A helical minibinder against a GIY-YIG domain-containing protein

The surface this binder covered was mostly loop: an exposed hydrophobic patch with open backbone groups beside it, flanked by a short acidic helical stretch and a basic tail. It belonged to a GIY-YIG domain-containing protein from unclassified Candidatus Aminicenantes.

The target sequence: MMGFTRWGYYFYGPFSDLDELSDTPGVYVLLCEIGKNILDVGESENVRARVKNHERSDCWRENCFGAIIYSVTYILDEEERRELEKRIRESERVACGER

The starting binder, with 81 residues in three helices: NLLDKIKEAIKKVPDDPELVEQMRKANEEIAEERKEDLKKAEGKSEEEKEEYRKKVKERVLRLKKKMYRFLIRKIEEKKLQ

Co-folded model of the target and the binder:
């Protein structure tokens, strides 16, 4: 399983196919493949369902030249997921969503 | 046919660090311009906001097409070298 370590967690991906995400709790980070710009970050009890039906998907495509890639760390605890999401939004330039 | 040229050009971008950096900067510029444009619709009715979002989306599309044409031209220039 390919992945990377960032923000203190091991992330799976990045994947080009969103079906590589699981229907499990976690924190997702979407990037633009070219330039690795961070498009969005969020937490969910079901990461695949959240990303597949996300209301900001137009924003992702508008802010990315080329392909979107998906990464995820799976975390059961809701408060831990919210803390990680906040840490990423505060430390990175994130194209979509409220800071 | 244009879509095929865009896809082919994008595959070649990783081979050129200058193009990667130019595309990274373009992604950032679009994101900042889009946020700034959408901020101008604050305080408008939901109908006015939706019409404005359409206009911003069209502007972003025009900017992206311009950059894709630039990318295709740069890739073609390198084939001639």
């Amino acid at each position: 399983m390919m992945g990377f370590t960032r923000w203190g967690y091991y992330f799976y991906g990045p994947f080009s196919d969103l079906d590589e995400l699981s229907d499990t709790p976690g924190v997702y980070v979407l990037l633009c493949e070219i330039g690795k710009n961070i498009l969005d970050v969020g937490e969910s009890e079901n990461v695949r369902a959240r990303v597949k039906n996300h209301e900001r998907s137009d924003c992702w495509r508008e802010n990315c030249f080329g392909a979107i890639i998906y990464s995820v760390t799976y975390i059961l605890d809701e408060e831990e997921r919210r803390e990680l999401e906040k840490r990423i939004r505060e430390s990175e330039r994130v194209a979509c969503g409220e800071r | 046919n244009l879509l095929d040229k865009i896809k082919e050009a994008i595959k070649k971008v990783p081979d050129d660090p200058e193009l990667v950096e130019q595309m990274r900067k373009a992604n950032e510029e679009i994101a900042e311009e889009r946020k700034e444009d959408l901020k101008k619709a604050e305080g408008k009715s939901e109908e006015e906001k939706e019409e404005y979002r359409k206009k911003v989306k069209e502007r972003v599309l025009r900017l992206k097409k311009k950059m894709y044409r630039f990318l295709i031209r740069k890739i073609e220039e390198k084939k001639l070298q």

All structures and binding effects here were computed, and none was tested experimentally. Each mutant was built on the best binder so far, the incumbent, and compared with it.

We begin with N27→D + K64→R. Binder N27 hydrogen-bonded to target N37 and the backbone of I34 and F65, while binder K64 lay against target F65 and bonded to the backbone of R61 and C64. Checked in silico, this looked like a large downgrade. The mutant had no reliable placement. Aspartate cannot donate hydrogen bonds as an amide does, and arginine may have fitted poorly where lysine sat.

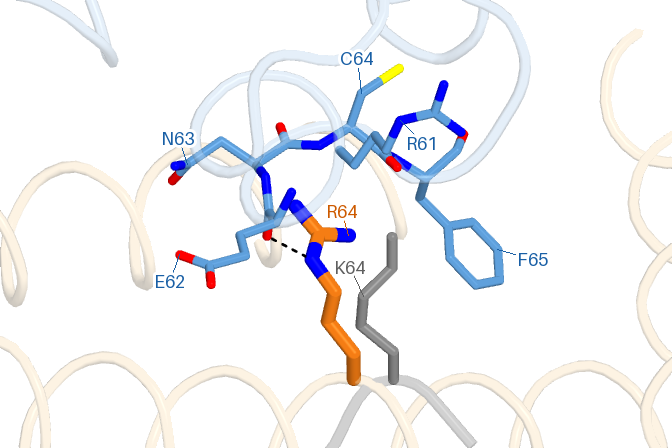
K64→R beside target R61 through F65, with the old side chain gray, the new one orange and target residues blue. Here and below, any dashes link polar atoms that lie close in one sampled model; the text follows the consensus of the predictions, so the two can differ.

Next came K57→E + V60→A. Both old residues touched target E62, and the lysine formed a salt bridge with target D58. Predicted binding deteriorated sharply, and the pose became uncertain. Putting a negative charge beside those acids was a plausible cause, as was shrinking the valine.

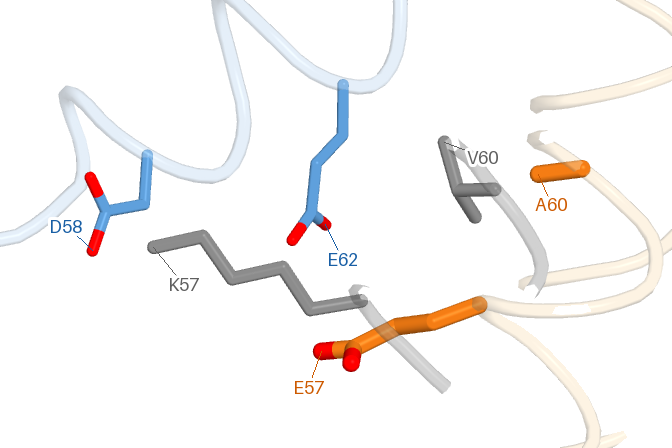
K57→E + V60→A near target D58 and E62.

In N27→R + E28→M + E32→N, the hydrogen-bonding asparagine changed along with a glutamate grazing target N37 and R93 and another paired with R93. Swapping these in gave a much weaker predicted binder, with no settled pose. Arginine may have been too long for the asparagine's site, and both acids facing R93 were gone.

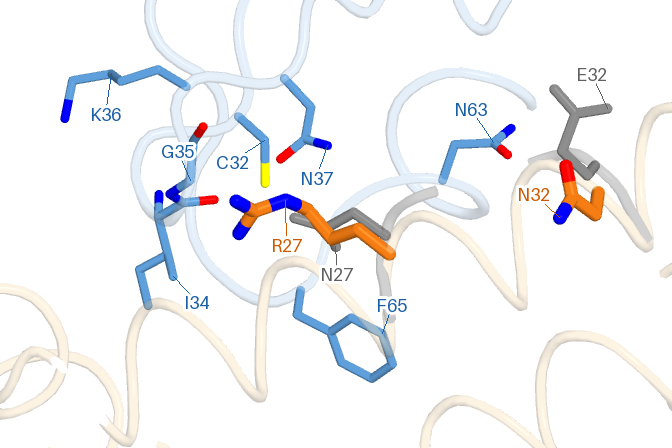
N27→R + E32→N laid onto the incumbent's pose, near target I34, N37 and F65.

I10→V + K35→M altered an isoleucine resting on target I34 and G66, and a lysine that touched target A95 and bonded to the backbone of V94. Of the two designs, the incumbent was by far the better predicted binder. The mutant could not be placed with confidence, perhaps because valine reaches less far and methionine cannot donate that bond.

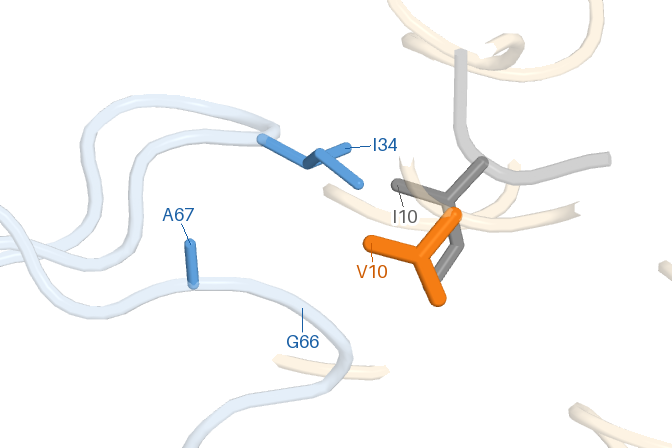
I10→V near target I34, G66 and A67.

M23→L + N27→Q changed a methionine covering target I34 and F65, and the asparagine bonded to those same loops. The computed call was strongly favorable, and this mutant became the incumbent. Leucine kept the methionine's partners. Glutamine kept the hydrogen bonds and also nestled against target C32, C64 and F65. Its extra methylene probably let a neutral amide fill the site better, though leucine may have shared the credit.

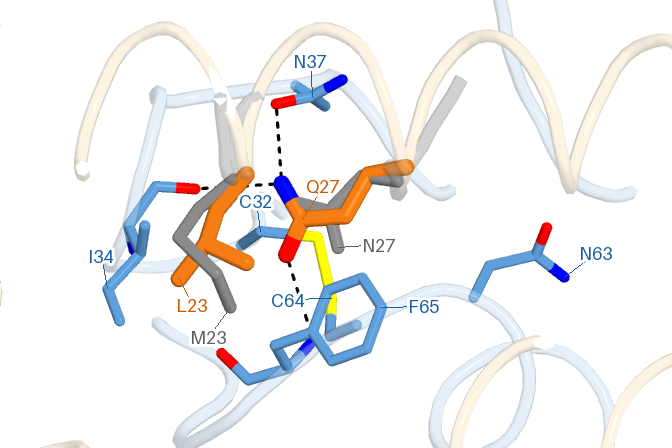
M23→L + N27→Q among target C32, I34, N37, C64 and F65.

P14→K + K64→Y replaced a proline with no lasting target contact and the lysine bonded to the target backbone at R61 and C64. In silico, it was a major downgrade. K14 only brushed target E33. Tyrosine still met target F65 but bonded to the backbone of E62 instead, suggesting that a ring could not reproduce the lysine's grip.

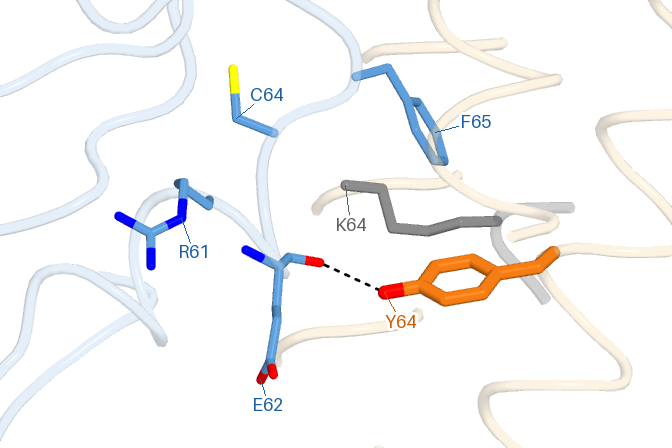
K64→Y beside target R61, E62, C64 and F65.

With I10→V + P14→K, the same proline changed alongside an isoleucine now touching target I34 and F65. Modeled binding declined. K14 formed a salt bridge with target E33, but V10 lost F65 and binder V13 lost target I34. The new charge pair apparently did not repay the disturbed hydrophobic cover.

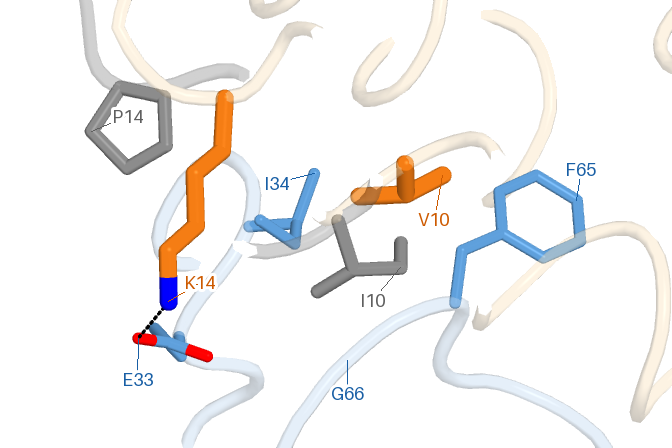
I10→V + P14→K near target E33, I34 and F65.

R24→E + K64→R revisited the backbone-binding lysine and changed an arginine that lay on target G35, its own backbone bonded to target N37. The swap left a far weaker predicted binder, without a dependable pose. Both mutants carrying R64 lost their pose, which cast suspicion on it, although it was never tried alone.

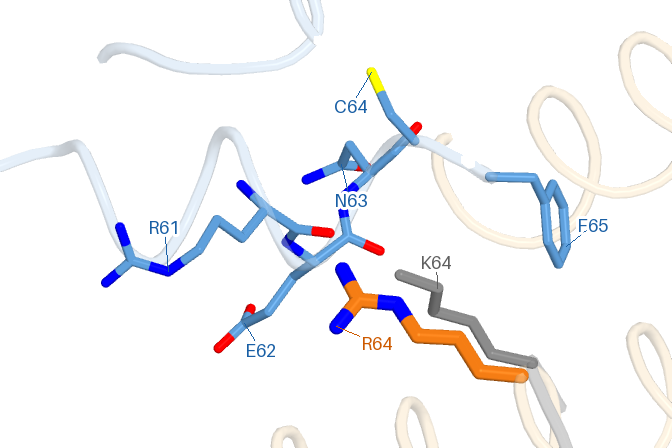
K64→R laid onto the incumbent's pose, beside target R61 through F65.

L23→F + V60→A involved the leucine over target I34 and F65 and the valine against target E62. Between incumbent and mutant, the prediction favored the incumbent. Phenylalanine kept the same partners, while alanine hardly reached E62. The smaller side chain may have left a gap that the added ring could not offset.

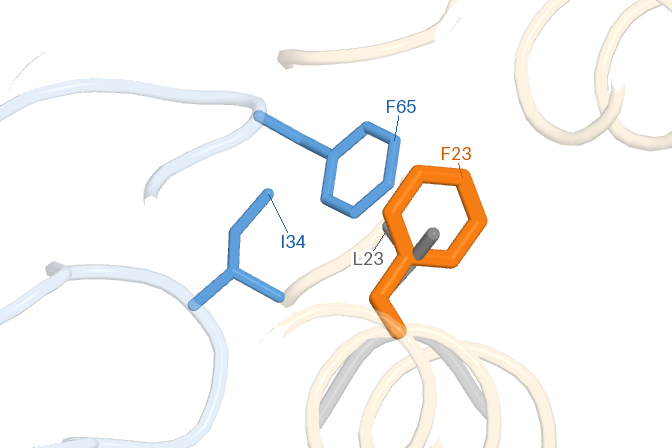
L23→F against target I34 and F65.

K35→H + L38→E + V56→F changed the lysine at target V94 and A95, plus two residues with no consistent target contact. The computed verdict was favorable, and all three were carried forward. H35 rested on target R99, F56 grazed target E62, and E38 found no partner. Binder E32 also gained a salt bridge with R99. Removing a positive charge near that arginine may have helped, but no mutation was isolated.

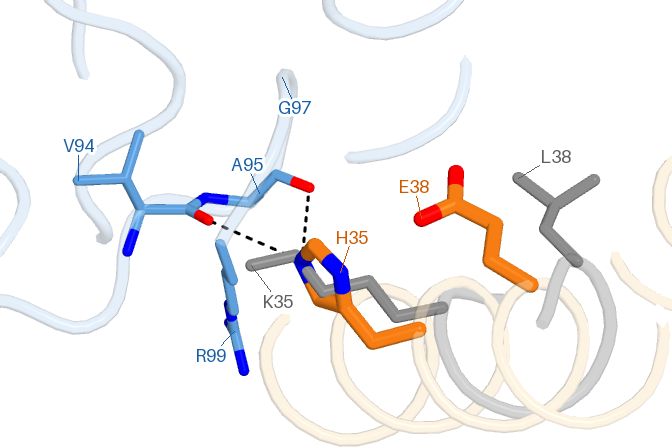
K35→H + L38→E near target V94, A95, G97 and R99.

A26→L + Q27→H + H35→W enlarged the alanine on target F65, the glutamine between the target loops, and the histidine on target R99. Checked computationally, it was a downgrade. Most contacts survived, though the backbone at position 27 lost a bond to target N63. Crowding was possible, but the contacts offered little explanation.

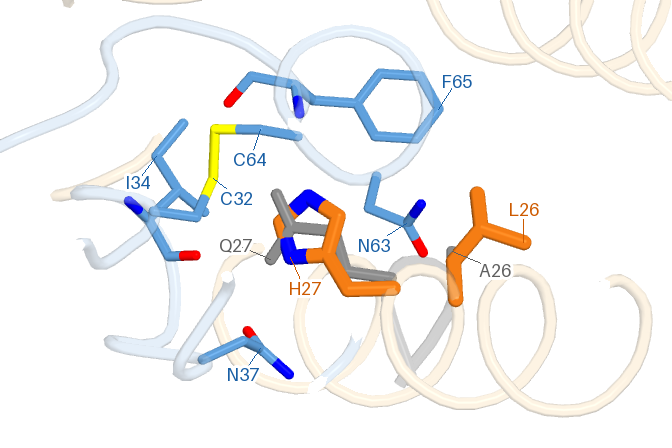
A26→L + Q27→H near target C32, I34, N37 and F65.

E42→K + R73→K altered a loop residue and a third-helix residue, neither in regular contact with the target. Predicted binding improved, making this the incumbent. The lysines made no steady contacts either, but binder R34 gained hydrogen bonds to target N63 and the backbone of A95. Any effect was presumably indirect.

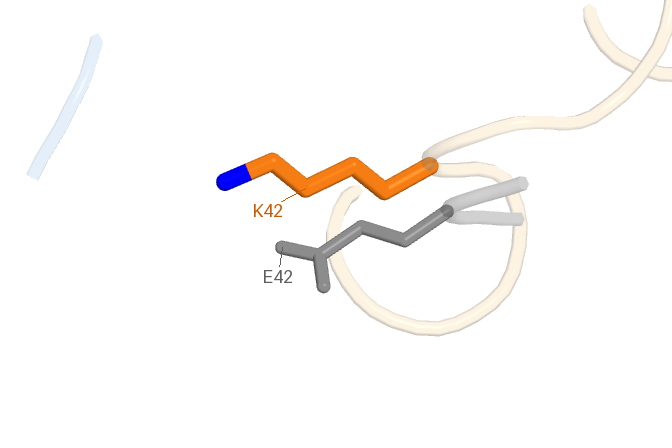
E42→K, with no target residue close enough to draw.

E28→Y + E32→D changed the glutamate skimming target N37 and R93 and the one paired with target R93 and R99. With these swapped in, the binder was predicted to be weaker. Tyrosine settled against N37 and R93, and aspartate kept the salt bridges, but binder R34 lost its new hydrogen bonds. The shorter acid may have pulled the helix out of position.

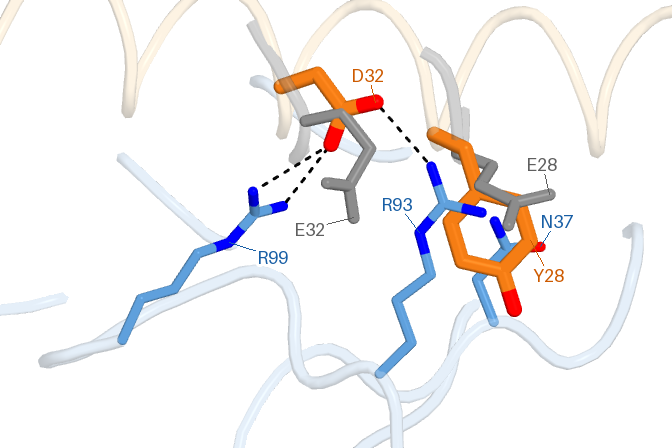
E28→Y + E32→D near target N37, R93 and R99.

P14→L + H35→K + K73→R changed the histidine on target R99 and two residues without steady target partners. Here the better modeled binder was the incumbent. L14 reached target E33 and I34, but binder V13 lost I34. K35 traded R99 for the backbone of target V94. As with lysine at position 14, a new contact seemed to displace an existing one.

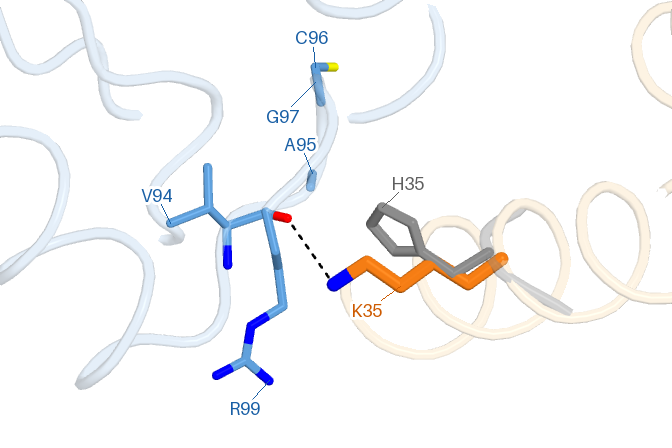
H35→K near target V94 through G97 and R99.

R24→N + E28→N replaced the arginine on target G35 and the glutamate at the edge of target N37 and R93. The predicted effect was strongly unfavorable. N24 still touched G35, but its backbone bond to N37 disappeared, and binder Q27 lost packing against target C32 and N37. The arginine may have helped seat this part of the helix.

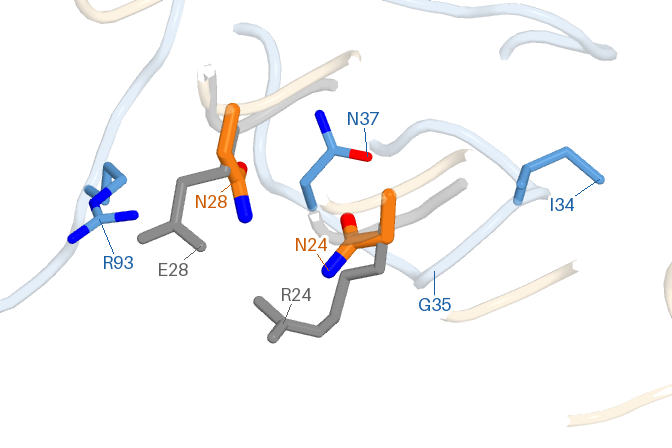
R24→N + E28→N near target I34, G35, N37 and R93.

L23→M + H35→K + F56→I touched the leucine on target I34 and F65, the histidine on R99, and the phenylalanine now against E62. In silico, this looked like a steep downgrade. Methionine kept its partners, lysine returned to target V94 and A95, and I56 lost contact. Binder I10 also left the hydrophobic patch, so the loss was probably spread over several sites.

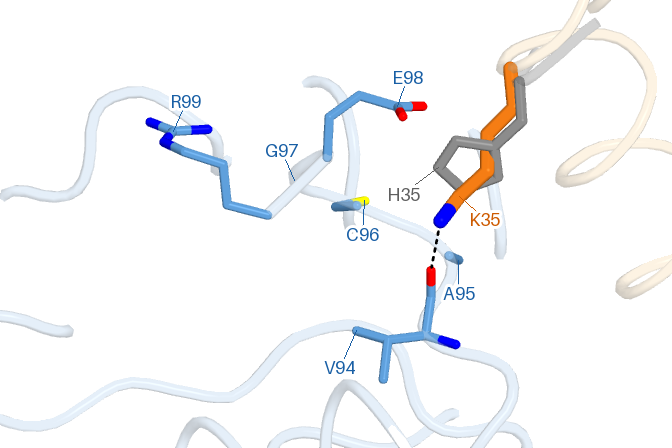
H35→K beside target V94 through R99.

A31→G + R34→F changed an alanine on target A95 and an arginine that touched target C59, paired with E62, and bonded to N63 and the backbone of A95. Computed binding fell sharply. Phenylalanine retained only C59, and glycine exchanged A95 for a backbone bond to N63. Losing the arginine's polar network was a likely cause, and glycine may have loosened the helix.

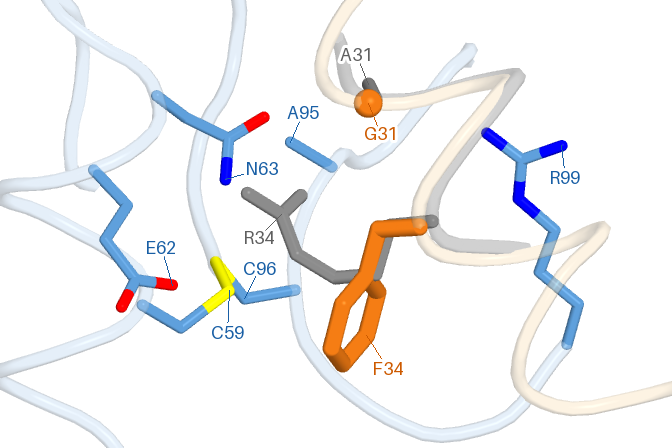
A31→G + R34→F near target C59, E62, N63 and A95.

E32→D + E76→A shortened the acid paired with target R93 and R99 and removed another with no steady target contact. The swap produced a much weaker predicted binder. The salt bridges persisted, but binder L3, I6 and K7 moved onto target F65, binder I30 left it, and binder R34 lost target E62. This suggested a shifted pose, which either mutation could have caused.

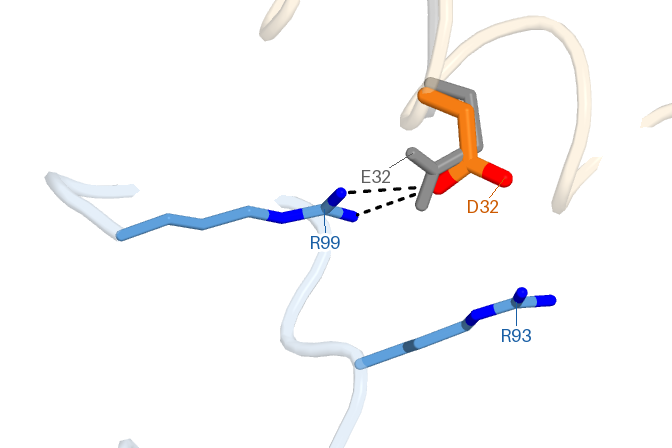
E32→D with target R93 and R99.

E32→D + H35→K + K64→F changed both residues meeting target R99 and the lysine bonded to the target backbone at R61, E62 and C64. Of the two, the incumbent was predicted to bind far better. D32 and K35 both missed R99, and F64 kept target F65 without the hydrogen bonds. A ring with no donor seemed ill suited to those backbone carbonyls.

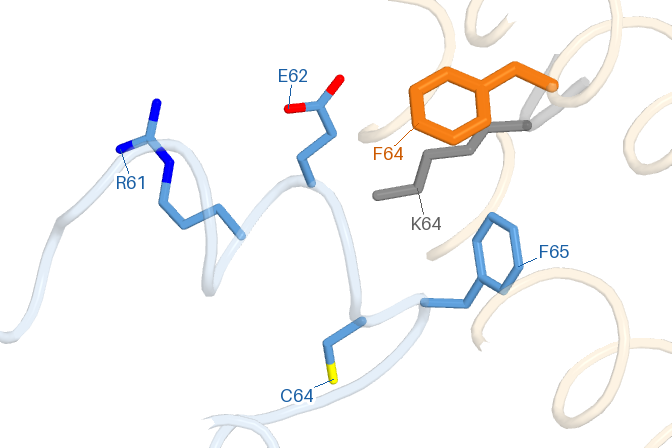
K64→F beside target R61, E62, C64 and F65.

The best design overall carried M23→L + N27→Q + K35→H + L38→E + E42→K + V56→F + R73→K. It had a confidently modeled interface and was predicted to bind far better than the start.

Its sequence: NLLDKIKEAIKKVPDDPELVEQLRKAQEEIAEERHEDEKKAKGKSEEEKEEYRKKFKERVLRLKKKMYRFLIKKIEEKKLQ

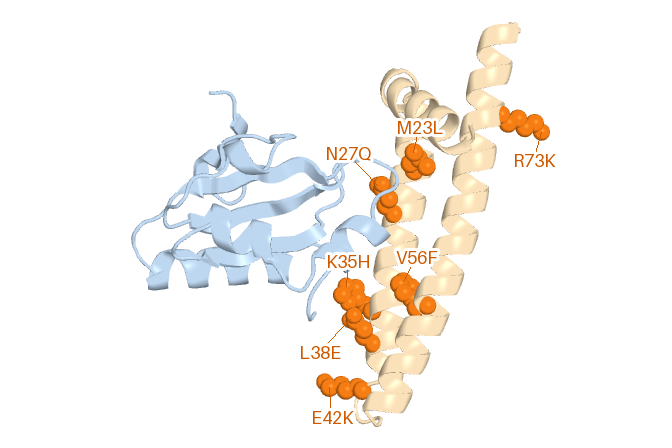
The final complex, with the target pale blue, the binder pale orange and side chains differing from the start as orange spheres.

What did this target want? The predictions favored hydrophobic cover over target I34 and F65, supplied by binder I10, V13, L23, A26, I30, L63, M67 and Y68. Within that cover they favored a neutral amide, glutamine, at binder position 27 and a lysine at 64, both hydrogen-bonding to the target backbone. Around it they favored binder R24 on target G35, R34 bridging target E62, N63 and A95, F56 and V60 against target E62, and E32 and H35 facing the basic tail.

Because mutations always came in groups, the cautions were inferences too. The predictions disfavored charged or ring side chains at binder position 27, arginine or aromatics at 64, an acid at 57, shorter side chains at 10, 32 and 60, and replacing P14 or either interface arginine. Extra contacts at the rim tended not to pay when the central packing and backbone hydrogen bonds were disturbed.